Reshaping a minibinder for a Pseudomonas histidine kinase

The starting design is a 64-residue minibinder that lays its second and third helices against a mostly helical patch of a Pseudomonas histidine kinase. No experiment stands behind these structures or binding outcomes; they are all predictions.

The target, possibly a single domain of the kinase: MLKEGYEGYQPLSEFLAEAEKLLAKSEDCLNHLHLISNDEEAIQCLRDSLLKLANITHARDVEPLSDFARCVHEVLDPSRNSMDLGQQVLLALKDCLTLMAWQLELVDPTSGQLNMDDSEQSLLLDALATQLDQHPPRRISSGTPYQTLSISKRNN

The starting binder: LKKLLEKLRSGELDLEELIEIFVELYREYFEARENGDPGFDADEYRRVLDEVRERIKEKRRRER

Predicted structure:
């Protein structure tokens, strides 16, 4: 008999509750960073919670949320930058977590689909990466690259 | 924001309409804040977003 790692999808209410817990934990870690600057335990807690969120949303094929959570997790990788999380970084992180919570509410309870474009995710990821002086993470939204119809050079 | 509030008050809204308004609300929230709109009221946006979120939850409970 086939063994499945998902054992069928848990009820949507259980998935949503778990995702909300991970977001709440992420927000608690962020609140601690407002109180204790660059607390390594809070940063690790935030990173772990975001990775778990990306994993459970990926397992449910809620790829727009999964990709978003993974990108934020990657931006917080200490090997990619010095982790000086000043006020503006924390505000940008709060924006990302807030959008995740709002988009989680939009997941279709019957199909598990999230039907929306990623414009606001990209806007917030760009803002976060800029505050950390790094390049935005690569988005893996569909597996098909955007059409390169024009050879426009938009940066110097 | 006024246009979206008028839609919310125009009558009974189904689930799809509430979702569309919710998405428009949070897009408008982030864009207005990014642009530094002088009339921007973050607390008002948050209250309206919370209201629509609760209405979405209620509609989903009824459809089950």
């Amino acid at each position: 008999m086939l063994k499945e790692g998902y054992e069928g999808y848990q009820p949507l209410s259980e998935f949503l509750a778990e995702a909300e817990k991970l977001l709440a934990k992420s927000e608690d870690c962020l609140n601690h960073l407002h109180l204790i600057s660059n607390d390594e335990e809070a940063i690790q807690c935030l990173r772990d919670s975001l990775l778990k969120l990306a994993n459970i949303t990926h397992a449910r094929d809620v790829e727009p949320l999964s990709d978003f959570a993974r990108c934020v997790h990657e931006v917080l990788d200490p090997s990619r930058n010095s982790m000086d999380l000043g006020q503006q970084v924390l505000l940008a992180l709060k924006d990302c977590l807030t959008l995740m919570a709002w988009q989680l509410e939009l997941v279709d309870p019957t199909s598990g689909q999230l039907n929306m474009d990623d414009s606001e995710q990209s806007l917030l990821l760009d803002a976060l990466a800029t505050q950390l002086d790094q390049h935005p993470p690569r988005r893996i939204s569909s597996g098909t690259p955007y059409q390169t119809l024009s050879i426009s050079k938009r940066n110097n | 924001l006024k246009k979206l509030l008028e839609k919310l008050r125009s009558g009974e809204l189904d689930l799809e309409e509430l979702i569309e308004i919710f998405v428009e609300l949070y897009r408008e929230y982030f864009e207005a804040r990014e642009n530094g709109d002088p009339g921007f009221d973050a607390d008002e946006y948050r209250r309206v977003l919370d209201e629509v979120r609760e209405r979405i939850k209620e509609k989903r409970r009824r459809e089950r």

Below, residues numbered up to 64 are the binder's, and higher numbers are the target's. The binder's Phe22, Tyr26, Tyr29, Phe30 and Leu49 gather around the target's Trp102. Around them, Arg33 meets the target's Asp95, Arg27 and Glu31 lie by Glu120, and Arg53, Lys57 and Arg60 reach Glu105. Each mutant is built on, and compared with, the best design so far, called the reference.

With phenylalanine in place of Tyr26 and lysine in place of Arg27, predicted association with the target deteriorates. Tyr26, on the second helix, hydrogen-bonds to Gln103 and touches Leu99, Trp102, Leu106 and Met116. Phenylalanine, lacking the hydroxyl, touches only Leu99 and Glu120. Lys27 gains a salt bridge to Glu120, apparently too little compensation.

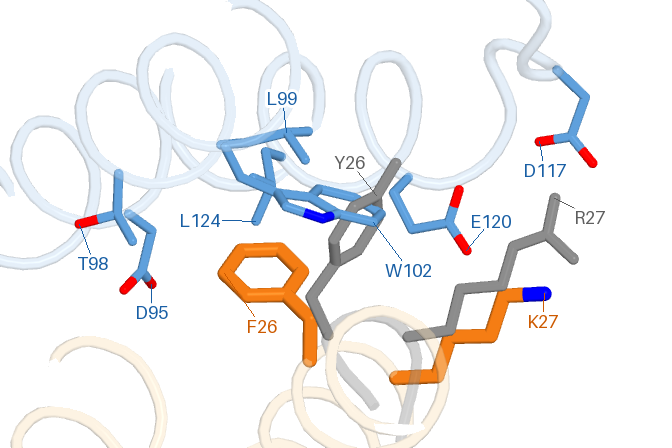
Phenylalanine in place of Tyr26 and lysine in place of Arg27, with old side chains gray, new ones orange, and target residues including Leu99, Trp102 and Glu120 blue. Dashes in these pictures mark polar contacts in a single prediction; some don't hold up in repeat predictions, and the text doesn't count them.

Next comes arginine in place of Tyr26 with glutamate in place of Arg46. Predicted verdict: a greatly impaired binder. Arg46, on the third helix, has no stable contact to lose, and the mutant cannot be placed reliably. A likely cost is putting a charge where the tyrosine ring lies among hydrophobic side chains.

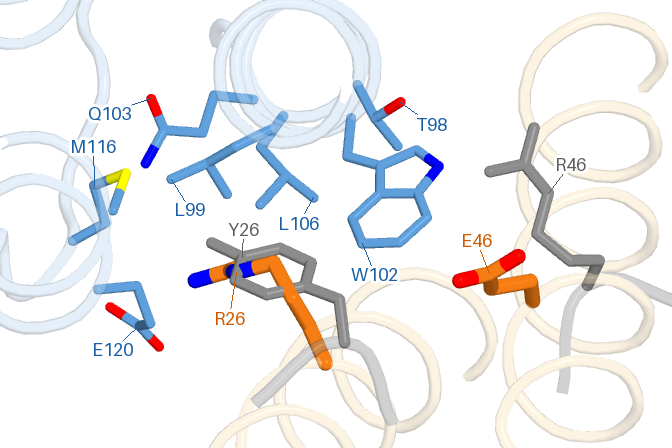
Arginine in place of Tyr26 and glutamate in place of Arg46, with the target's Leu99, Trp102 and Gln103.

In the presence of glutamate in place of Leu49 and glutamine in place of Lys57, modelled binding appears diminished. In the reference, these third-helix residues rest on Trp102 and Glu105 respectively. The mutant's pose is uncertain, but a carboxylate probably covers tryptophan poorly, and glutamine removes a positive charge beside an acid.

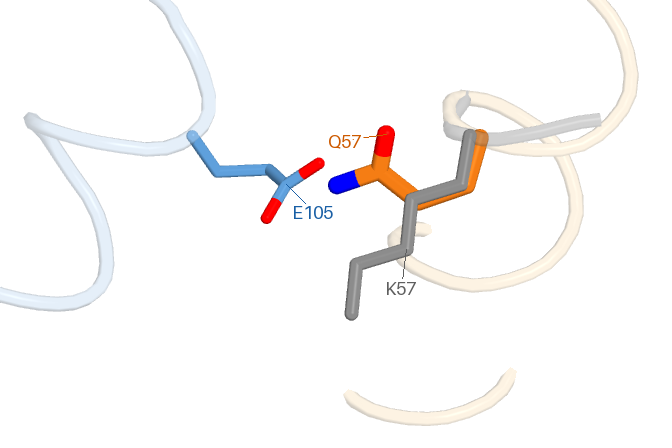
Glutamine in place of Lys57, overlaid on the reference pose beside the target's Glu105.

I'd call methionine in place of Arg27 with tyrosine in place of Leu49 a heavy loser for predicted binding. No dependable pose emerges. Methionine takes away the charge next to Glu120, while tyrosine may be too bulky for leucine's spot against Trp102. Either could be responsible.

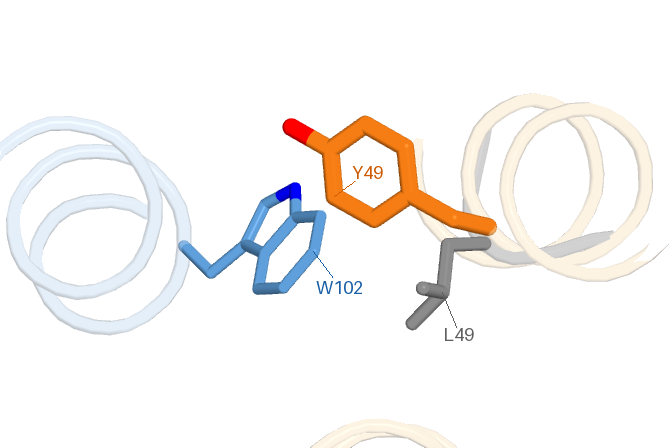
Tyrosine in place of Leu49, overlaid on the reference pose beside the target's Trp102.

For the mutant with isoleucine in place of Phe22 and glutamate in place of Val23, predicted affinity falls relative to the reference. Phe22 ordinarily covers Trp102 and Leu106, and Val23 touches Met116. The new contacts are unclear, though shrinking one side chain and charging its neighbour plausibly spoils this oily stretch of the second helix.

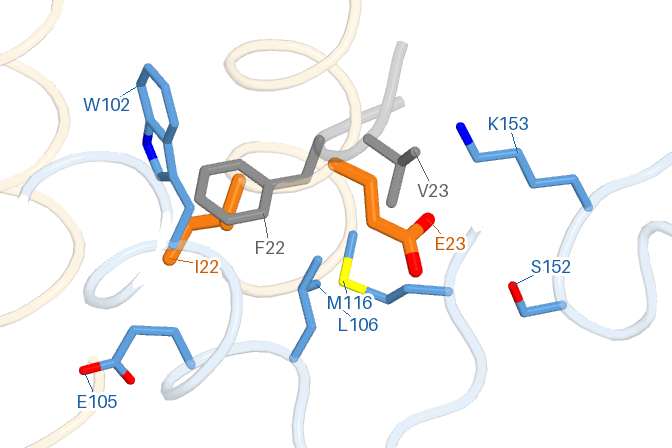
Isoleucine in place of Phe22 and glutamate in place of Val23, with the target's Trp102, Leu106 and Met116.

With glutamine in place of Tyr26 and histidine in place of Arg33, computed association weakens. Of the tyrosine's partners, glutamine keeps only Trp102, and histidine drops the salt bridge to Asp95. Arg46 picks up Asp95 instead, but that seemingly cannot make up for the missing ring and its hydrogen bond to Gln103.

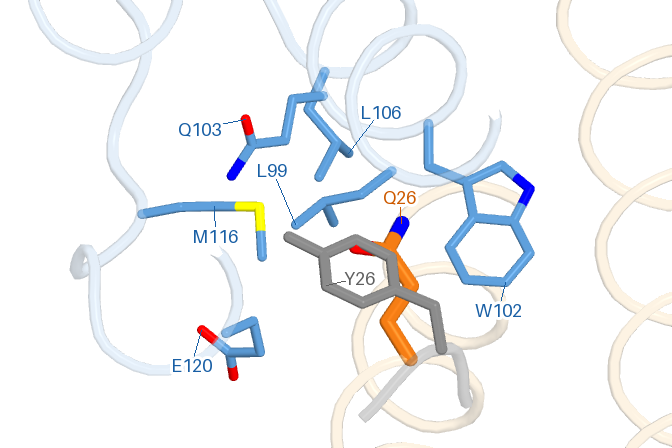
Glutamine in place of Tyr26, with the target's Leu99, Trp102, Gln103 and Met116.

The next entry has valine in place of Phe30 and lysine in place of Arg33. Predicted verdict: an impaired binder. Phe30 spans Leu99, Trp102, Glu120 and Leu124, a reach valine probably cannot match. Lysine retains the positive charge, but without a trustworthy pose there is no telling whether it still finds Asp95.

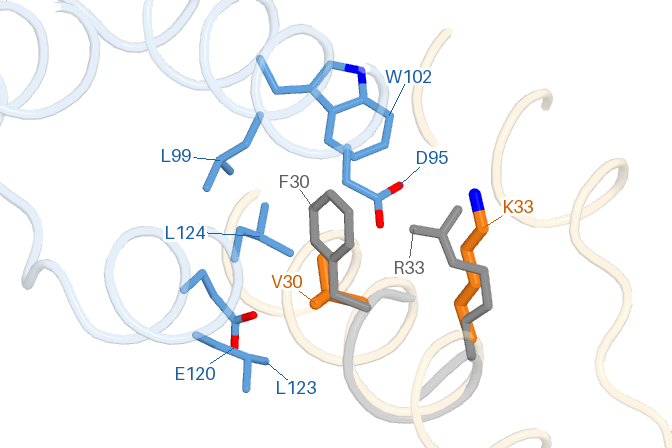
Valine in place of Phe30 and lysine in place of Arg33, overlaid on the reference pose with the target's Asp95, Leu99 and Leu124.

In the presence of arginine in place of Glu31 and isoleucine in place of Glu34, modelled binding appears greatly enhanced. Glu31 holds a negative charge near the target's Glu120, and arginine turns that mismatch into a salt bridge. Glu34 has no lasting contact, whereas isoleucine settles against Leu123. Tyr26 lets go of Leu106 along the way. Better charge pairing and added hydrophobic contact may both contribute, and the two swaps are carried forward as the new reference.

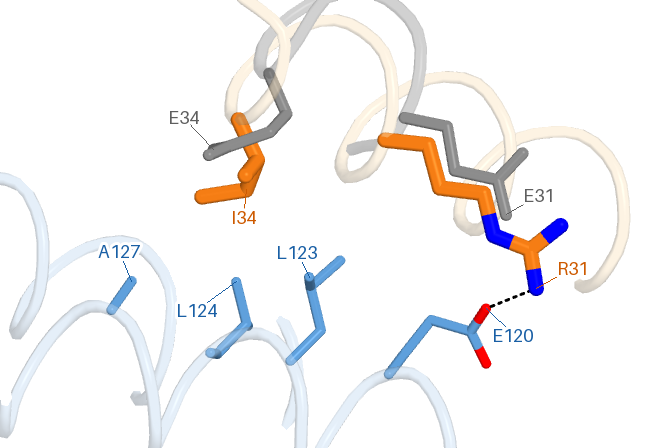
Arginine in place of Glu31 and isoleucine in place of Glu34, with the target's Glu120 and Leu123.

I'd call aspartate in place of Arg27 with lysine in place of Arg33 a big loser for computed binding. In this reference, Arg27 also forms a salt bridge with Glu120. Aspartate makes no stable contact, and Arg31 loses Glu120 too. Lys33 turns to Glu120, abandoning Asp95, while Arg60 loses backbone hydrogen bonds to Leu106 and Val107. An acid beside Glu120 seems unwelcome.

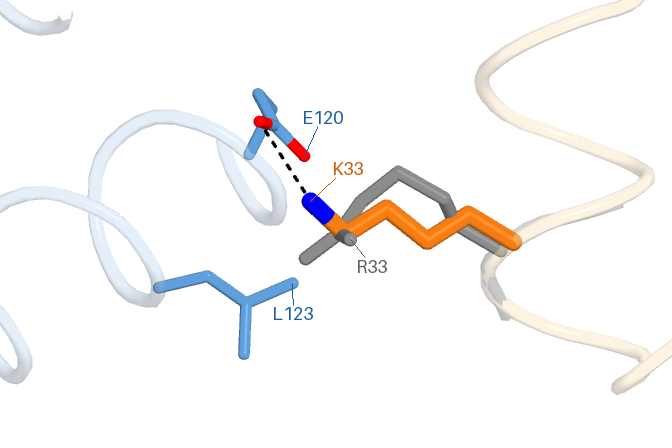
Lysine in place of Arg33, with the reference overlaid on the new pose near the target's Glu120 and Leu123.

For the mutant with glutamate in place of both Arg33 and Lys57, expected affinity falls sharply. The original residues face Asp95 and Glu105 respectively, so each swap would point an acid at an acid. Repulsion is the natural inference, although the pose is too uncertain to show it.

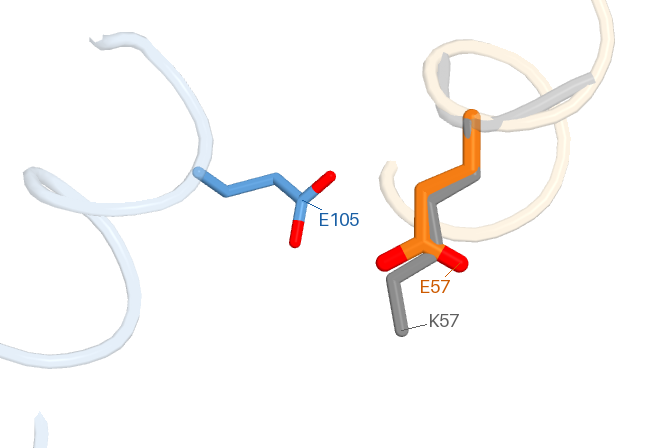
Glutamate in place of Lys57, overlaid on the reference pose beside the target's Glu105.

With phenylalanine in place of Ile19 and histidine in place of Arg27, predicted association deteriorates badly. Phenylalanine leans on Leu106, as isoleucine does. Histidine, shorter than arginine and mostly neutral, only grazes Glu120, and Arg31's salt bridge disappears again. The contacts point to lost charge pairing, though the larger ring could also cost something.

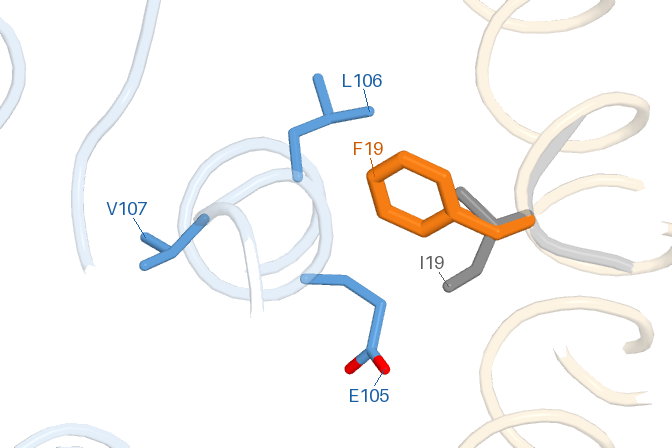
Phenylalanine in place of Ile19, with the reference overlaid on the new pose near the target's Leu106.

Another entry combines methionine in place of both Phe22 and Ile34, tryptophan in place of Arg53, and tyrosine in place of Arg60. Predicted verdict: a severely impaired binder. The swaps alter residues touching Trp102, Glu105, Leu106 and Leu123. Arg60 in particular rests on Pro109 and hydrogen-bonds to the backbone from Glu105 to Val107, which tyrosine is unlikely to reproduce. With no reliable pose, the blame cannot be apportioned.

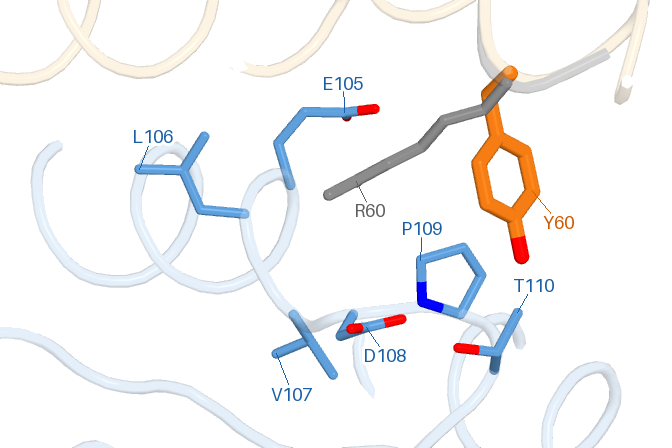
Tyrosine in place of Arg60, overlaid on the reference pose along the target's Glu105 through Thr110.

In the presence of methionine in place of Asp50, isoleucine in place of Arg53, arginine in place of Lys57 and glutamine in place of Arg64, modelled binding appears enhanced. The salt bridge to Glu105 moves one helical turn, from position 53 to Arg57, while Ile53 still presses against that glutamate. At the binder's tip, Gln64 gains a contact with Thr110. Position 50 has no consistent contact before or after, though shedding an acid may suit this acidic site. No swap can be credited alone, and all four enter the reference.

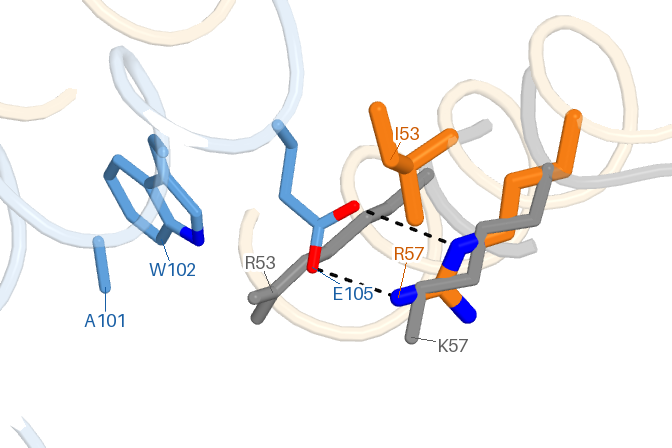
Isoleucine in place of Arg53 and arginine in place of Lys57, with the target's Ala101, Trp102 and Glu105.

I'd call the combination of leucine in place of both Phe30 and Ile53, aspartate in place of Arg33, and lysine in place of Arg46 a major loser for predicted binding. Phe30 now touches Asp95, Thr98, Leu99, Trp102 and Leu124. The mutant's placement is doubtful, but leucine probably underfills that space, and aspartate would face Asp95 with a like charge. The other swaps, by Glu105 and Trp102, are chemically milder.

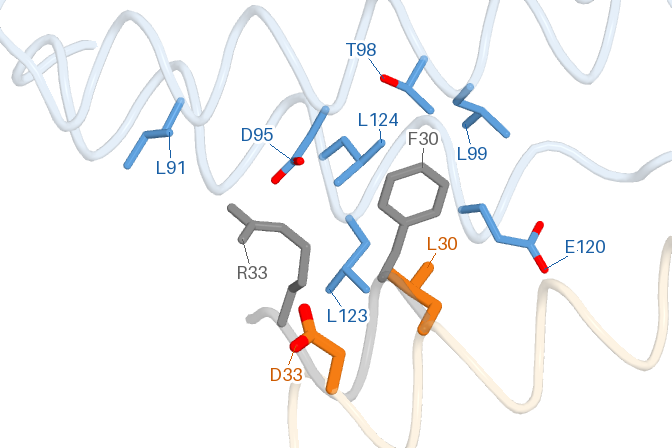
Leucine in place of Phe30 and aspartate in place of Arg33, with the target's Asp95, Thr98, Leu99 and Leu124.

For the mutant with leucine in place of Phe30, asparagine in place of both Leu49 and Arg60, and glutamate in place of Arg57, computed affinity drops steeply. Again the pose is unresolved. The swaps likely thin the hydrophobic cover on Trp102, repel Glu105, and leave position 60 too short to reach the target's backbone.

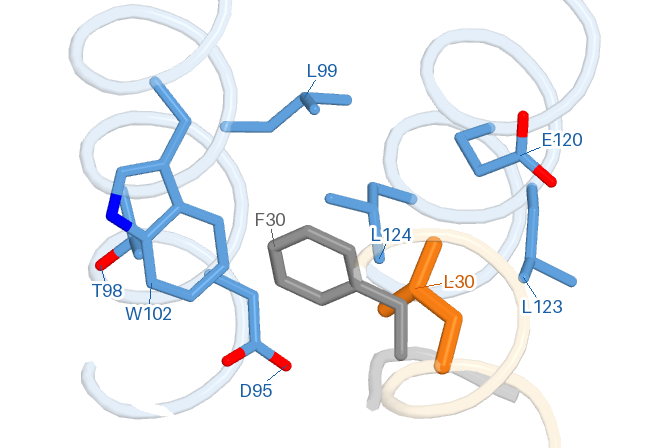
Leucine in place of Phe30, overlaid on the reference pose with the target's Leu99, Trp102 and Leu124.

With leucine in place of Val23 and tyrosine in place of Arg46, predicted association worsens. In the reference, Val23 only brushes Leu106, and Arg46 only brushes Trp102. Leucine sits against Leu106 and Met116 and tyrosine against Trp102, while Ile34 gains Leu124. Meanwhile Ile19 loses Leu106 and Gln64 loses Thr110. These mixed changes don't clearly explain the result.

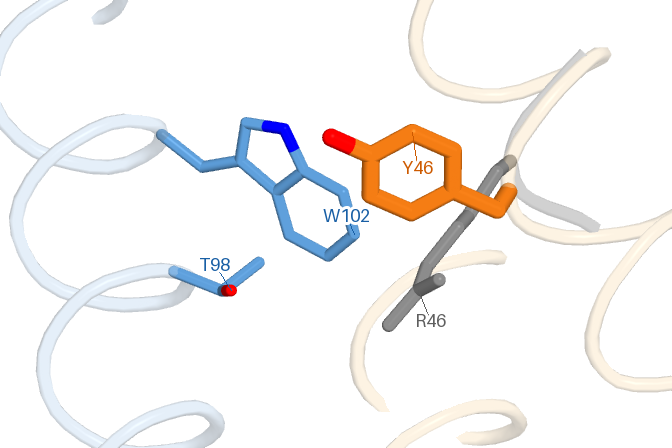
Tyrosine in place of Arg46, with the target's Thr98 and Trp102.

The best design overall therefore carries Arg31, Ile34, Met50, Ile53, Arg57 and Gln64. It is predicted to bind far better than the start, with a confidently modelled interface.

Its sequence: LKKLLEKLRSGELDLEELIEIFVELYREYFRARINGDPGFDADEYRRVLMEVIERIREKRRREQ

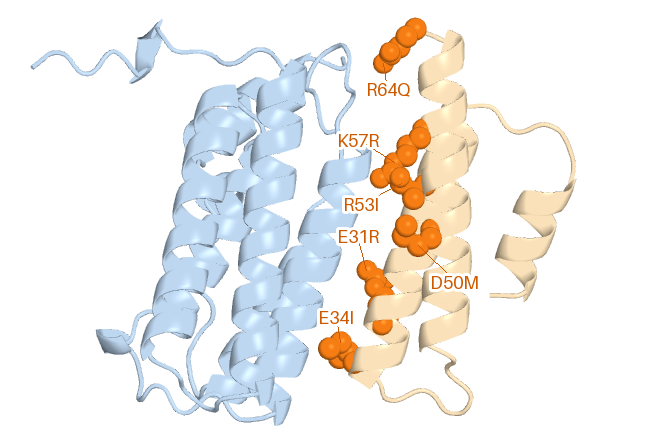
The whole final complex, with the target pale blue, the binder pale orange, and side chains that differ from the start as orange spheres.

What does this target want? The predictions favor an aromatic and hydrophobic centre around its Trp102, supplied by the binder's Phe22, Tyr26, Tyr29, Phe30 and Leu49, with Tyr26 also hydrogen-bonding to Gln103. Ile19 and Ile34 extend that surface to the target's Leu106 and Leu123. Around it they favor long, positive side chains: Arg27 for Asp117 and Glu120, Arg31 for Glu120, Arg33 for Asp95, and Arg57 for Glu105, with Arg60 holding the backbone from Glu105 to Val107. Position 53 can be hydrophobic, at least when Arg57 supplies the salt bridge.

Because the swaps come in groups, lessons about single positions remain inferences. Still, the predictions argue against acids facing the target's acids, polar or charged groups in the hydrophobic centre, smaller replacements for the central rings, and assuming that extra bulk will help just because it touches the target.